# Designing a minibinder against a Leptospira acetyltransferase

A tryptophan on a target helix marks this binding site, with valine and isoleucine nearby and charged side chains around them. The target is a GNAT-domain acetyltransferase from Leptospira, and the binder has 64 residues.

Target sequence: MEEFVLIKAKIDFIKEVYDLSNSREVRENSLNPSEIPWDVHVEWYNSKIKAAPENLFLIITDVNGEFLGQVRFQAANSEEAVISISLSKTARGRSLASKILEAACKLYAAENLEKRTILAQISKDNIPSIKSFSRAAFIYDSDFELDKKQYILMKKVI

Starting binder: MTAEDIREMVKDFRKNPTKEGSKKARKILKKAIKQNDDSKEFQEAADELYDLYYDFQNGMSFII

The two are predicted to dock like this:
């Protein structure tokens, strides 16, 4: 039985993505823990669902269509894109996260043949995420600092 | 406010992505919403700032 489904984002899940983005877990793991305003979210979401293939925005659901999270890619240049992923509480798990990352990267690569590398920028203390990305074949590249917090850059060749 | 004003904010925020810069970006985005300028140039600049703001606010990669 399928554990999850990836679908291109449509207006249907705008509230679920808003609620996840403003959940305590996401806010506490962000550089700026302040809530994202609803009106800003609406404009961003409408822009993202119309975005070009290089800025792919995916919703993750279970087989019954229930929201499990989101994964998106933002082109950094002609050959590289940055991945972002957030899972709901009910979807959190080391084996599920890595499987979602693998599937999302495969879909992205199939739709963006010019891209060579997917970038992940992960807080150094977010060990569960580092392990999940590693399991999804991302390789440590370098350390960097952003706004006094320590991050690592991990890369996956696609 | 003009598309160029927004593009300058994008440039500044990319160069120095800080919590303070995020607050400034939020203010600019709320002004853009209120202005409701539907020209292509304005909307493209605003979309770029929306993406930059959202990526900063939600981090780049994380698992919950």
């Amino acid at each position: 039985m399928e554990e999850f489904v990836l679908i291109k984002a449509k207006i249907d899940f705008i509230k679920e993505v808003y609620d996840l983005s403003n959940s305590r877990e996401v806010r506490e793991n962000s550089l700026n823990p302040s809530e994202i305003p609803w009106d800003v979210h609406v404009e961003w979401y409408n822009s993202k669902i119309k975005a070009a293939p290089e800025n792919l925005f995916l919703i993750i659901t279970d087989v019954n269509g229930e929201f499990l999270g989101q994964v998106r890619f933002q082109a950094a240049n002609s050959e590289e894109a940055v991945i972002s992923i957030s899972l709901s509480k009910t979807a959190r798990g080391r084996s599920l996260a890595s499987k979602i990352l693998e599937a999302a990267c495969k879909l992205y690569a199939a739709e963006n043949l010019e891209k060579r590398t997917i970038l992940a920028q992960i807080s150094k203390d977010n060990i569960p995420s580092i392990k999940s990305f590693s399991r999804a074949a991302f390789i440590y590249d370098s350390d960097f600092e952003l706004d006094k917090k320590q991050y690592i850059l991990m890369k996956k060749v696609i | 406010m003009t598309a160029e004003d927004i593009r300058e904010m994008v440039k500044d925020f990319r160069k120095n992505p800080t919590k303070e810069g995020s607050k400034k970006a939020r203010k600019i985005l709320k002004k853009a919403i209120k202005q409701n300028d539907d020209s292509k140039e304005f909307q493209e600049a605003a979309d770029e700032l929306y993406d930059l703001y959202y990526d900063f606010q939600n981090g780049m990669s994380f698992i919950i």

Every structure and outcome here is a computer prediction, with nothing measured in the laboratory.

The binder's second and third helices face that tryptophan, Trp44, and its surroundings, while its tail lies against the target's strands. Each trial mutates the working design, the best so far, and is compared with it.

## Trial 1: K19R

The binder's Lys19, in helix 2, rests against the target's Asn32 and hydrogen-bonds through its backbone to Asp147. Arginine here is predicted to weaken binding. It keeps the backbone bond but trades Asn32 for the target's Leu31 and Pro33, while the binder's Thr18 loses Asp147. The bulkier tip may fit this loop less well.

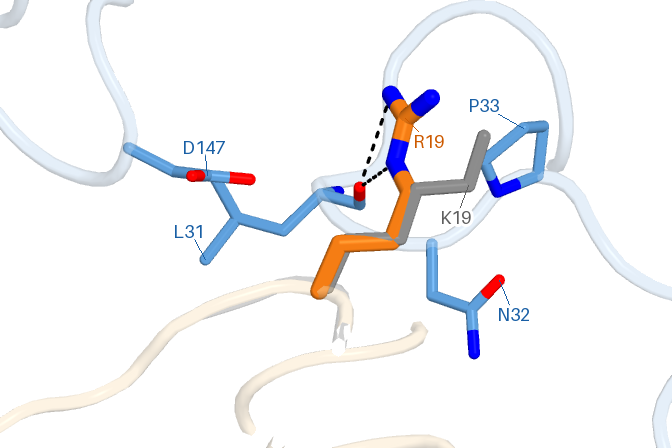
K19R near Leu31, Asn32, Pro33 and Asp147, with the old side chain gray, the new one orange and target residues blue. In every panel, a dashed line is a polar contact in that particular model; only those that persist from model to model count as bonds in the text.

## Trial 2: I33R

Ile33, in binder helix 2, packs against the target's Asp39, Val40 and Glu43. With arginine, predicted affinity is far lower, and no reliable pose emerges. Despite the nearby acids, this spot probably needs compact nonpolar packing against Val40.

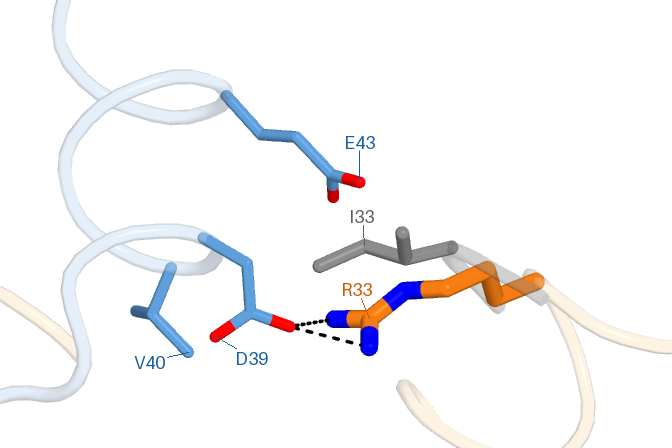
I33R beside the target's Asp39, Val40 and Glu43.

## Trial 3: M60E

In the binder's tail, Met60 touches the target's Gln121 and Leu146, and its backbone bonds to Ser84. Computed binding goes down. Glutamate finds other target partners, including a salt bridge to Lys149 and a hydrogen bond to Tyr151, but these apparently cannot replace the original anchoring.

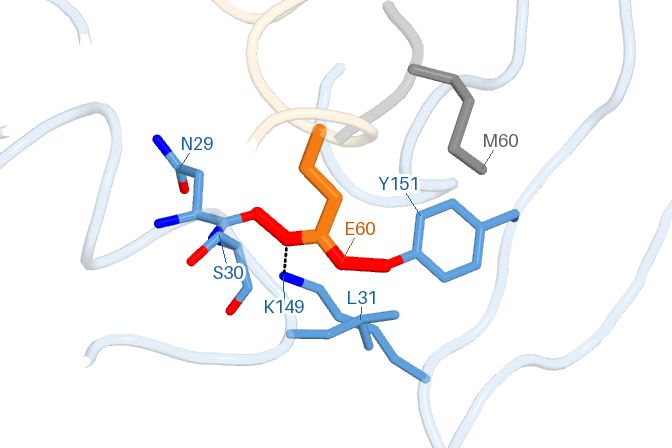
M60E with the target's Asn29, Ser30, Lys149 and Tyr151, the old binder overlaid on the new pose.

## Trial 4: R26Q/I33T/N58G

The binder's Arg26 leans on the target's Pro37, Ile33 covers Asp39, Val40 and Glu43, and Asn58, in helix 3, hydrogen-bonds to Ser21 and Arg27. The calculation disfavors the combination. Gln26 adds a bond to the target's Glu35 backbone, but Thr33 retains only Asp39 and Gly58 makes little contact. The binder's Lys30 also loses its salt bridge, so several losses could contribute.

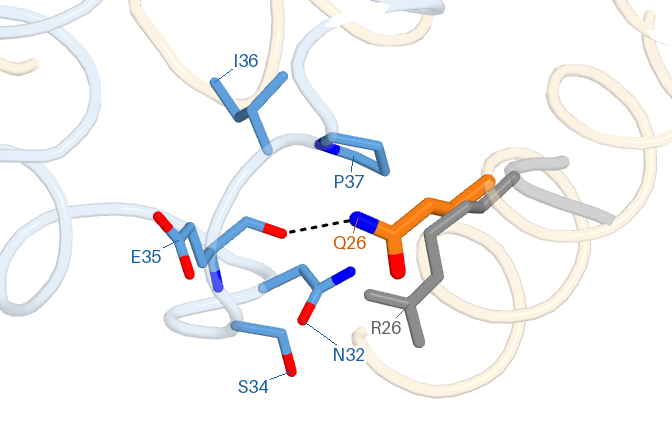
R26Q beside the target's Glu35, Ile36 and Pro37.

## Trial 5: Y54F

Tyr54, in binder helix 3, packs against the target's Ile36, His41 and Trp44 and hydrogen-bonds to His41. Predicted affinity decreases sharply, leaving the pose uncertain. Phenylalanine lacks only the hydroxyl, which suggests that the bond to His41 matters greatly.

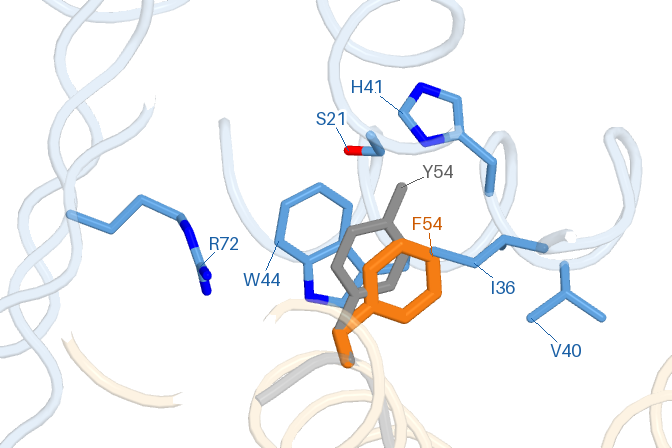
Y54F among the target's Ser21, Ile36, His41 and Trp44.

## Trial 6: F56I/N58D/M60L

The binder's Phe56 lies against the target's Leu31 and Asn32, Asn58 bonds to Ser21 and Arg27, and Met60 meets Ser84, Gln121 and Leu146. Together, the mutations are predicted to weaken binding severely. Without a dependable pose, the contacts cannot tell us which is responsible.

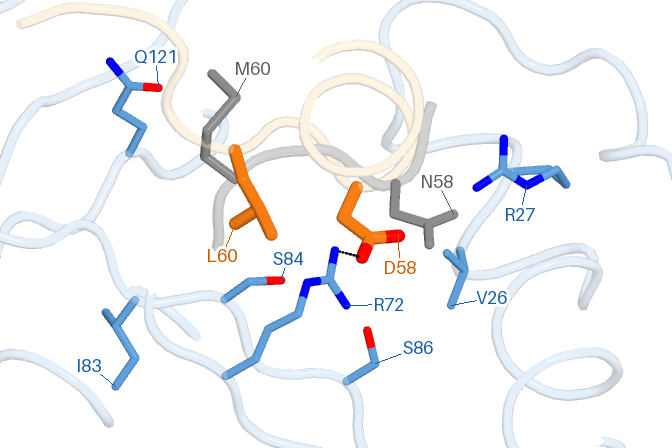
M60L and N58D near the target's Arg27, Arg72, Ser84 and Gln121.

## Trial 7: K30W

Lys30, in binder helix 2, forms a salt bridge with the target's Asp39. Computed binding goes down steeply, and the binder cannot be placed with confidence. Tryptophan removes the charge and adds a large ring, and either could be costly.

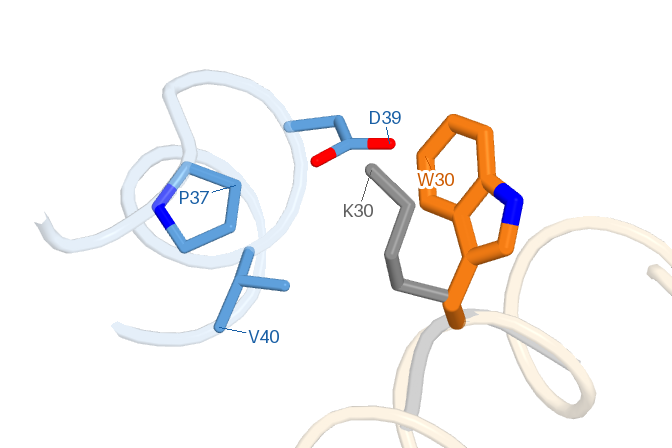
K30W overlaid on the earlier design's pose, near the target's Pro37, Asp39 and Val40.

## Trial 8: F56I/N58E/F62G

The binder's Phe56 touches the target's Leu31 and Asn32, Asn58 bonds to Ser21 and Arg27, and the tail's Phe62 rests on Val26. Predicted affinity is essentially unchanged, so the starting binder remains the working design. Ile56 keeps Leu31, Glu58 keeps Ser21 and pairs with Arg72, and Gly62 only grazes the target. Gains and losses may cancel.

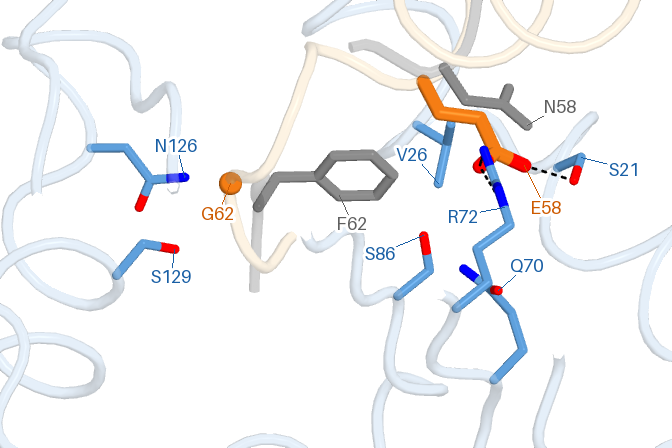
N58E and F62G near the target's Ser21, Val26, Arg72 and Ser129.

## Trial 9: M60L

The binder's Met60, which contacts the target's Ser84, Gln121 and Leu146, now changes alone. Predicted affinity increases, and M60L enters the working design. Leucine preserves the Ser84 backbone bond and packs against Gln121 and Tyr151. A branched, less flexible nonpolar side chain may seat the tail better, whereas glutamate displaced it. Leucine by itself is therefore unlikely to explain trial 6.

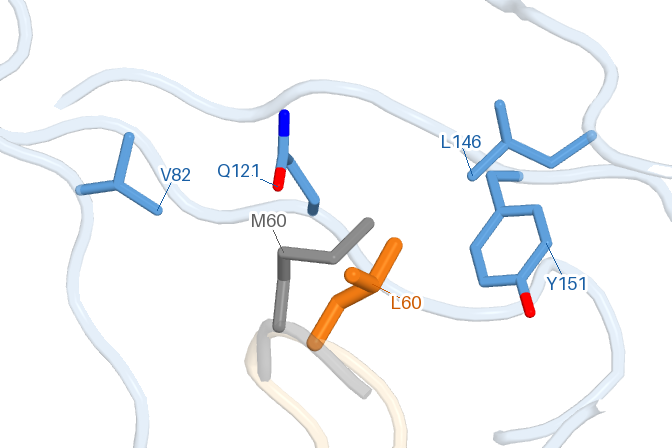
M60L among the target's Val82, Gln121, Leu146 and Tyr151.

## Trial 10: P17L/K19E/N58E

The binder's loop residue Pro17 touches the target's Leu146, Lys19 meets Asn32 and Asp147, and Asn58 now contacts Ser21 and Val26. This set is strongly disfavored by the calculation. Leu17 keeps Leu146 and Glu58 pairs with Arg72, but Glu19 loses the backbone bond to Asp147. Repulsion between those two acids is plausible, though not isolated here.

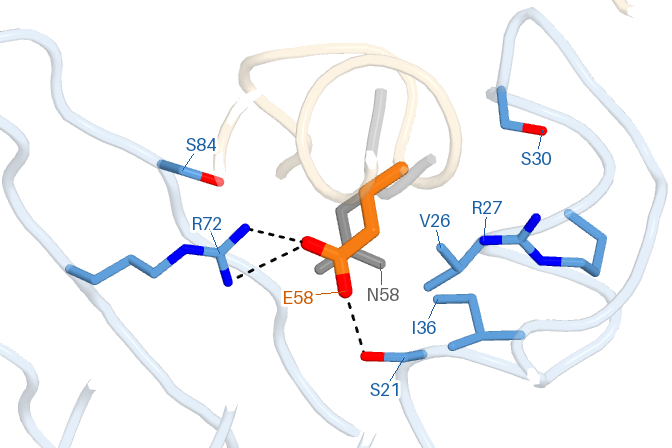
N58E near the target's Ser21, Val26, Arg27 and Arg72.

## Trial 11: K19Q

The binder's Lys19, against the target's Asn32 and Asp147, becomes neutral glutamine. Predicted affinity is much lower. Both contacts survive and a bond to the target's Leu31 backbone appears, although the binder's Phe56 loses its backbone bond to Ser30. These shifts hardly explain so large a drop; losing positive charge near Asp147 might.

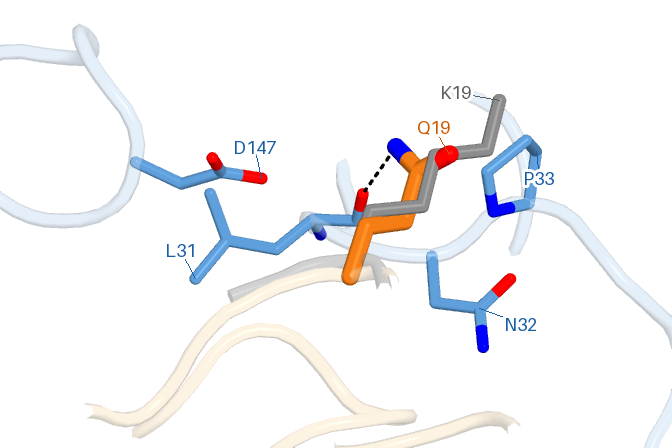
K19Q beside the target's Leu31, Asn32 and Asp147.

## Trial 12: K30E/Y50F/F62L

The binder's Lys30 pairs with the target's Asp39 and touches Pro37 and Val40, while Tyr50, in helix 3, covers Val40, Glu43 and Trp44. Phe62 packs against Val26, Asn29 and Ser86, its backbone bonding to Asn126 and Ser129. Computed binding goes down markedly. Phe50 keeps its partners, but Glu30 loses the salt bridge and Leu62 has no lasting contact. Either loss could account for the result.

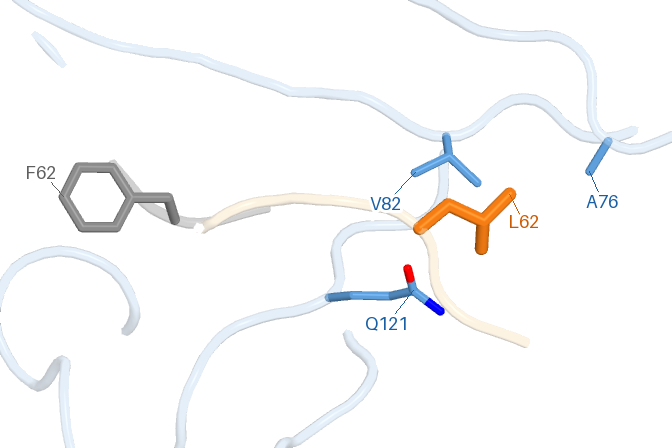
F62L with the target's Ala76, Val82 and Gln121, the old binder overlaid on the new pose.

## Trial 13: Y50A

The binder's Tyr50 spreads across the target's Val40, Glu43 and Trp44. Alanine is predicted to strengthen binding and joins M60L in the working design. It touches only Trp44, so added contacts do not explain the gain. Perhaps the ring crowded the target helix, and a small, helix-friendly residue settles more easily.

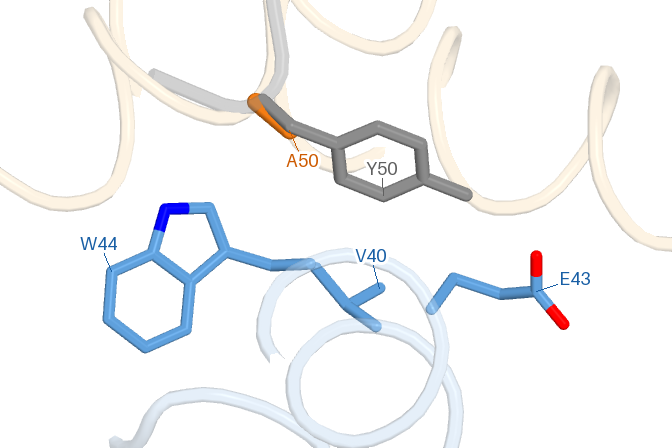
Y50A facing the target's Val40, Glu43 and Trp44.

## Trial 14: Y53S/Y54L/N58E

In binder helix 3, Tyr53 packs against the target's Ile36 and Val40. Tyr54 bonds to Ser21 and His41 and touches Ile36 and Trp44, while Asn58 bonds to Ser21. Predicted affinity decreases greatly, with no trustworthy pose. Removing both rings probably strips away central packing, and losing the Tyr54 hydroxyl echoes trial 5, though the effects cannot be separated.

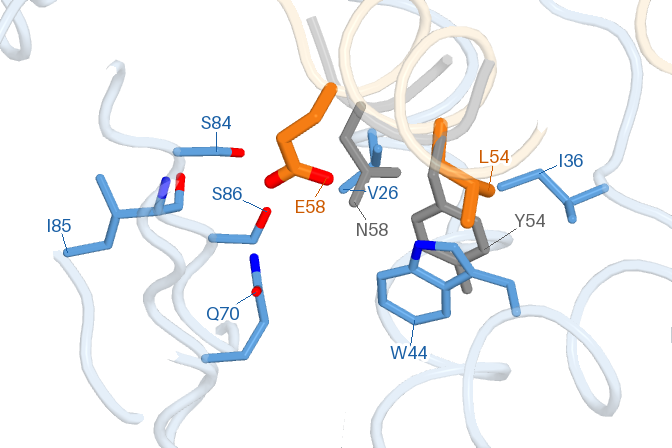
N58E and Y54L overlaid on the earlier design's pose, near the target's Val26, Ile36, Trp44 and Ser84.

## Trial 15: K19E

Glutamate alone now replaces the binder's Lys19, beside the target's Asn32 and Asp147. The calculation heavily disfavors it. Both contacts persist, although the binder's Thr18 loses Asp147. A preference for positive charge would fit the series: glutamine and glutamate cost far more than arginine, which keeps the charge in a different shape.

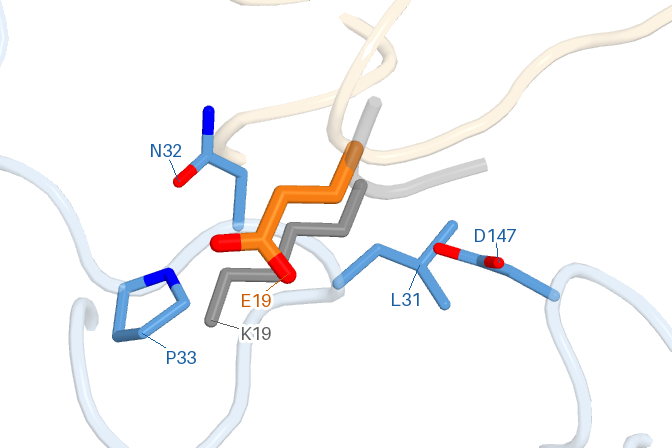
K19E beside the target's Leu31, Asn32 and Asp147.

## Trial 16: T18S/K23D/F62G

The binder's Thr18, in a loop, touches the target's Asp147, and Lys23, in helix 2, just brushes Asn32. Phe62 contacts Val26, Asn29, Ser86, Asn126 and Ser129. Computed binding goes up, and all three mutations enter the working design. Ser18 keeps Asp147, and Asp23 hydrogen-bonds to Asn32. Gly62 makes little contact, but the binder's Ser61 gains a backbone bond to the target's Ile85, against which the binder's Ile64 now packs. Glycine may let the tail rearrange, though no mutation can be credited alone.

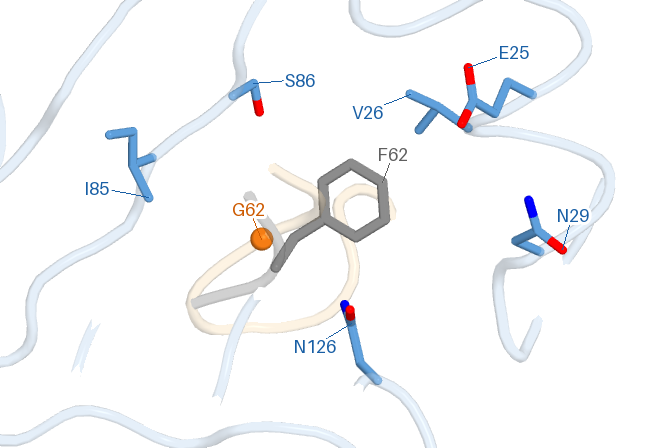
F62G near the target's Val26, Asn29, Ile85 and Ser86.

## Trial 17: Y53M

The binder's Tyr53 lies over the target's Ile36 and Val40. With methionine, predicted affinity is substantially lower. The new side chain scarcely reaches Val40, and the binder's Gln57 loses a hydrogen bond to Asn32. A flexible chain seems a poor substitute for a broad ring on this patch.

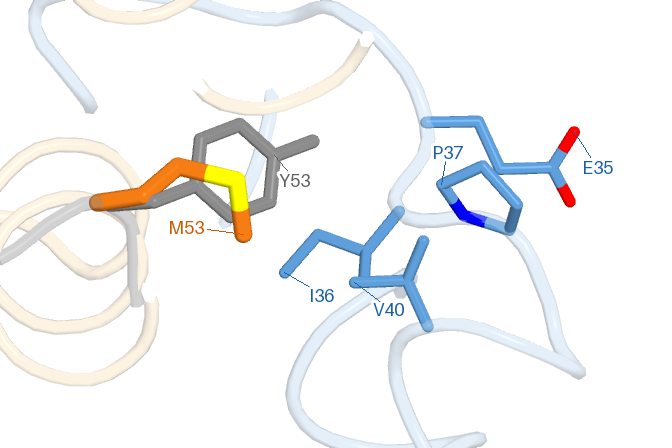
Y53M beside the target's Ile36, Pro37 and Val40.

## What this target wants

The best design comes from trial 16 and carries T18S/K23D/Y50A/M60L/F62G. Its predicted affinity is far higher than the starting binder's, and its interface is modelled with confidence.

Final binder: MTAEDIREMVKDFRKNPSKEGSDKARKILKKAIKQNDDSKEFQEAADELADLYYDFQNGLSGII

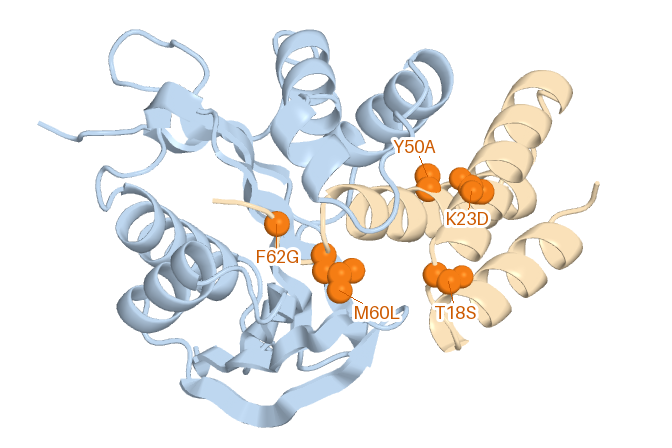
The final complex, with the target pale blue, the binder pale orange and side chains that differ from the start as orange spheres.

The predictions favor tyrosines at binder positions 53 and 54, the first covering the target's Ile36 and Val40, the second packing against Trp44 and bonding to Ser21 and His41. They also favor isoleucine at 33 against Val40, lysine at 30 opposite Asp39, and lysine at 19 near Asn32 and Asp147. The binder's Asp51, Asp55 and Gln57 supply polar contacts but were never varied.

Position 50 does better with small alanine, and position 60 with nonpolar leucine against the target's Gln121 and Tyr151. Ser18, Asp23 and Gly62 are favored as a group, with the tail backbone pairing along the target's Ile85 strand.

The calculations argue against removing the positive charge at binder positions 19 or 30, placing arginine at 33 or glutamate at 60, and giving up the ring at 53 or the hydroxyl at 54.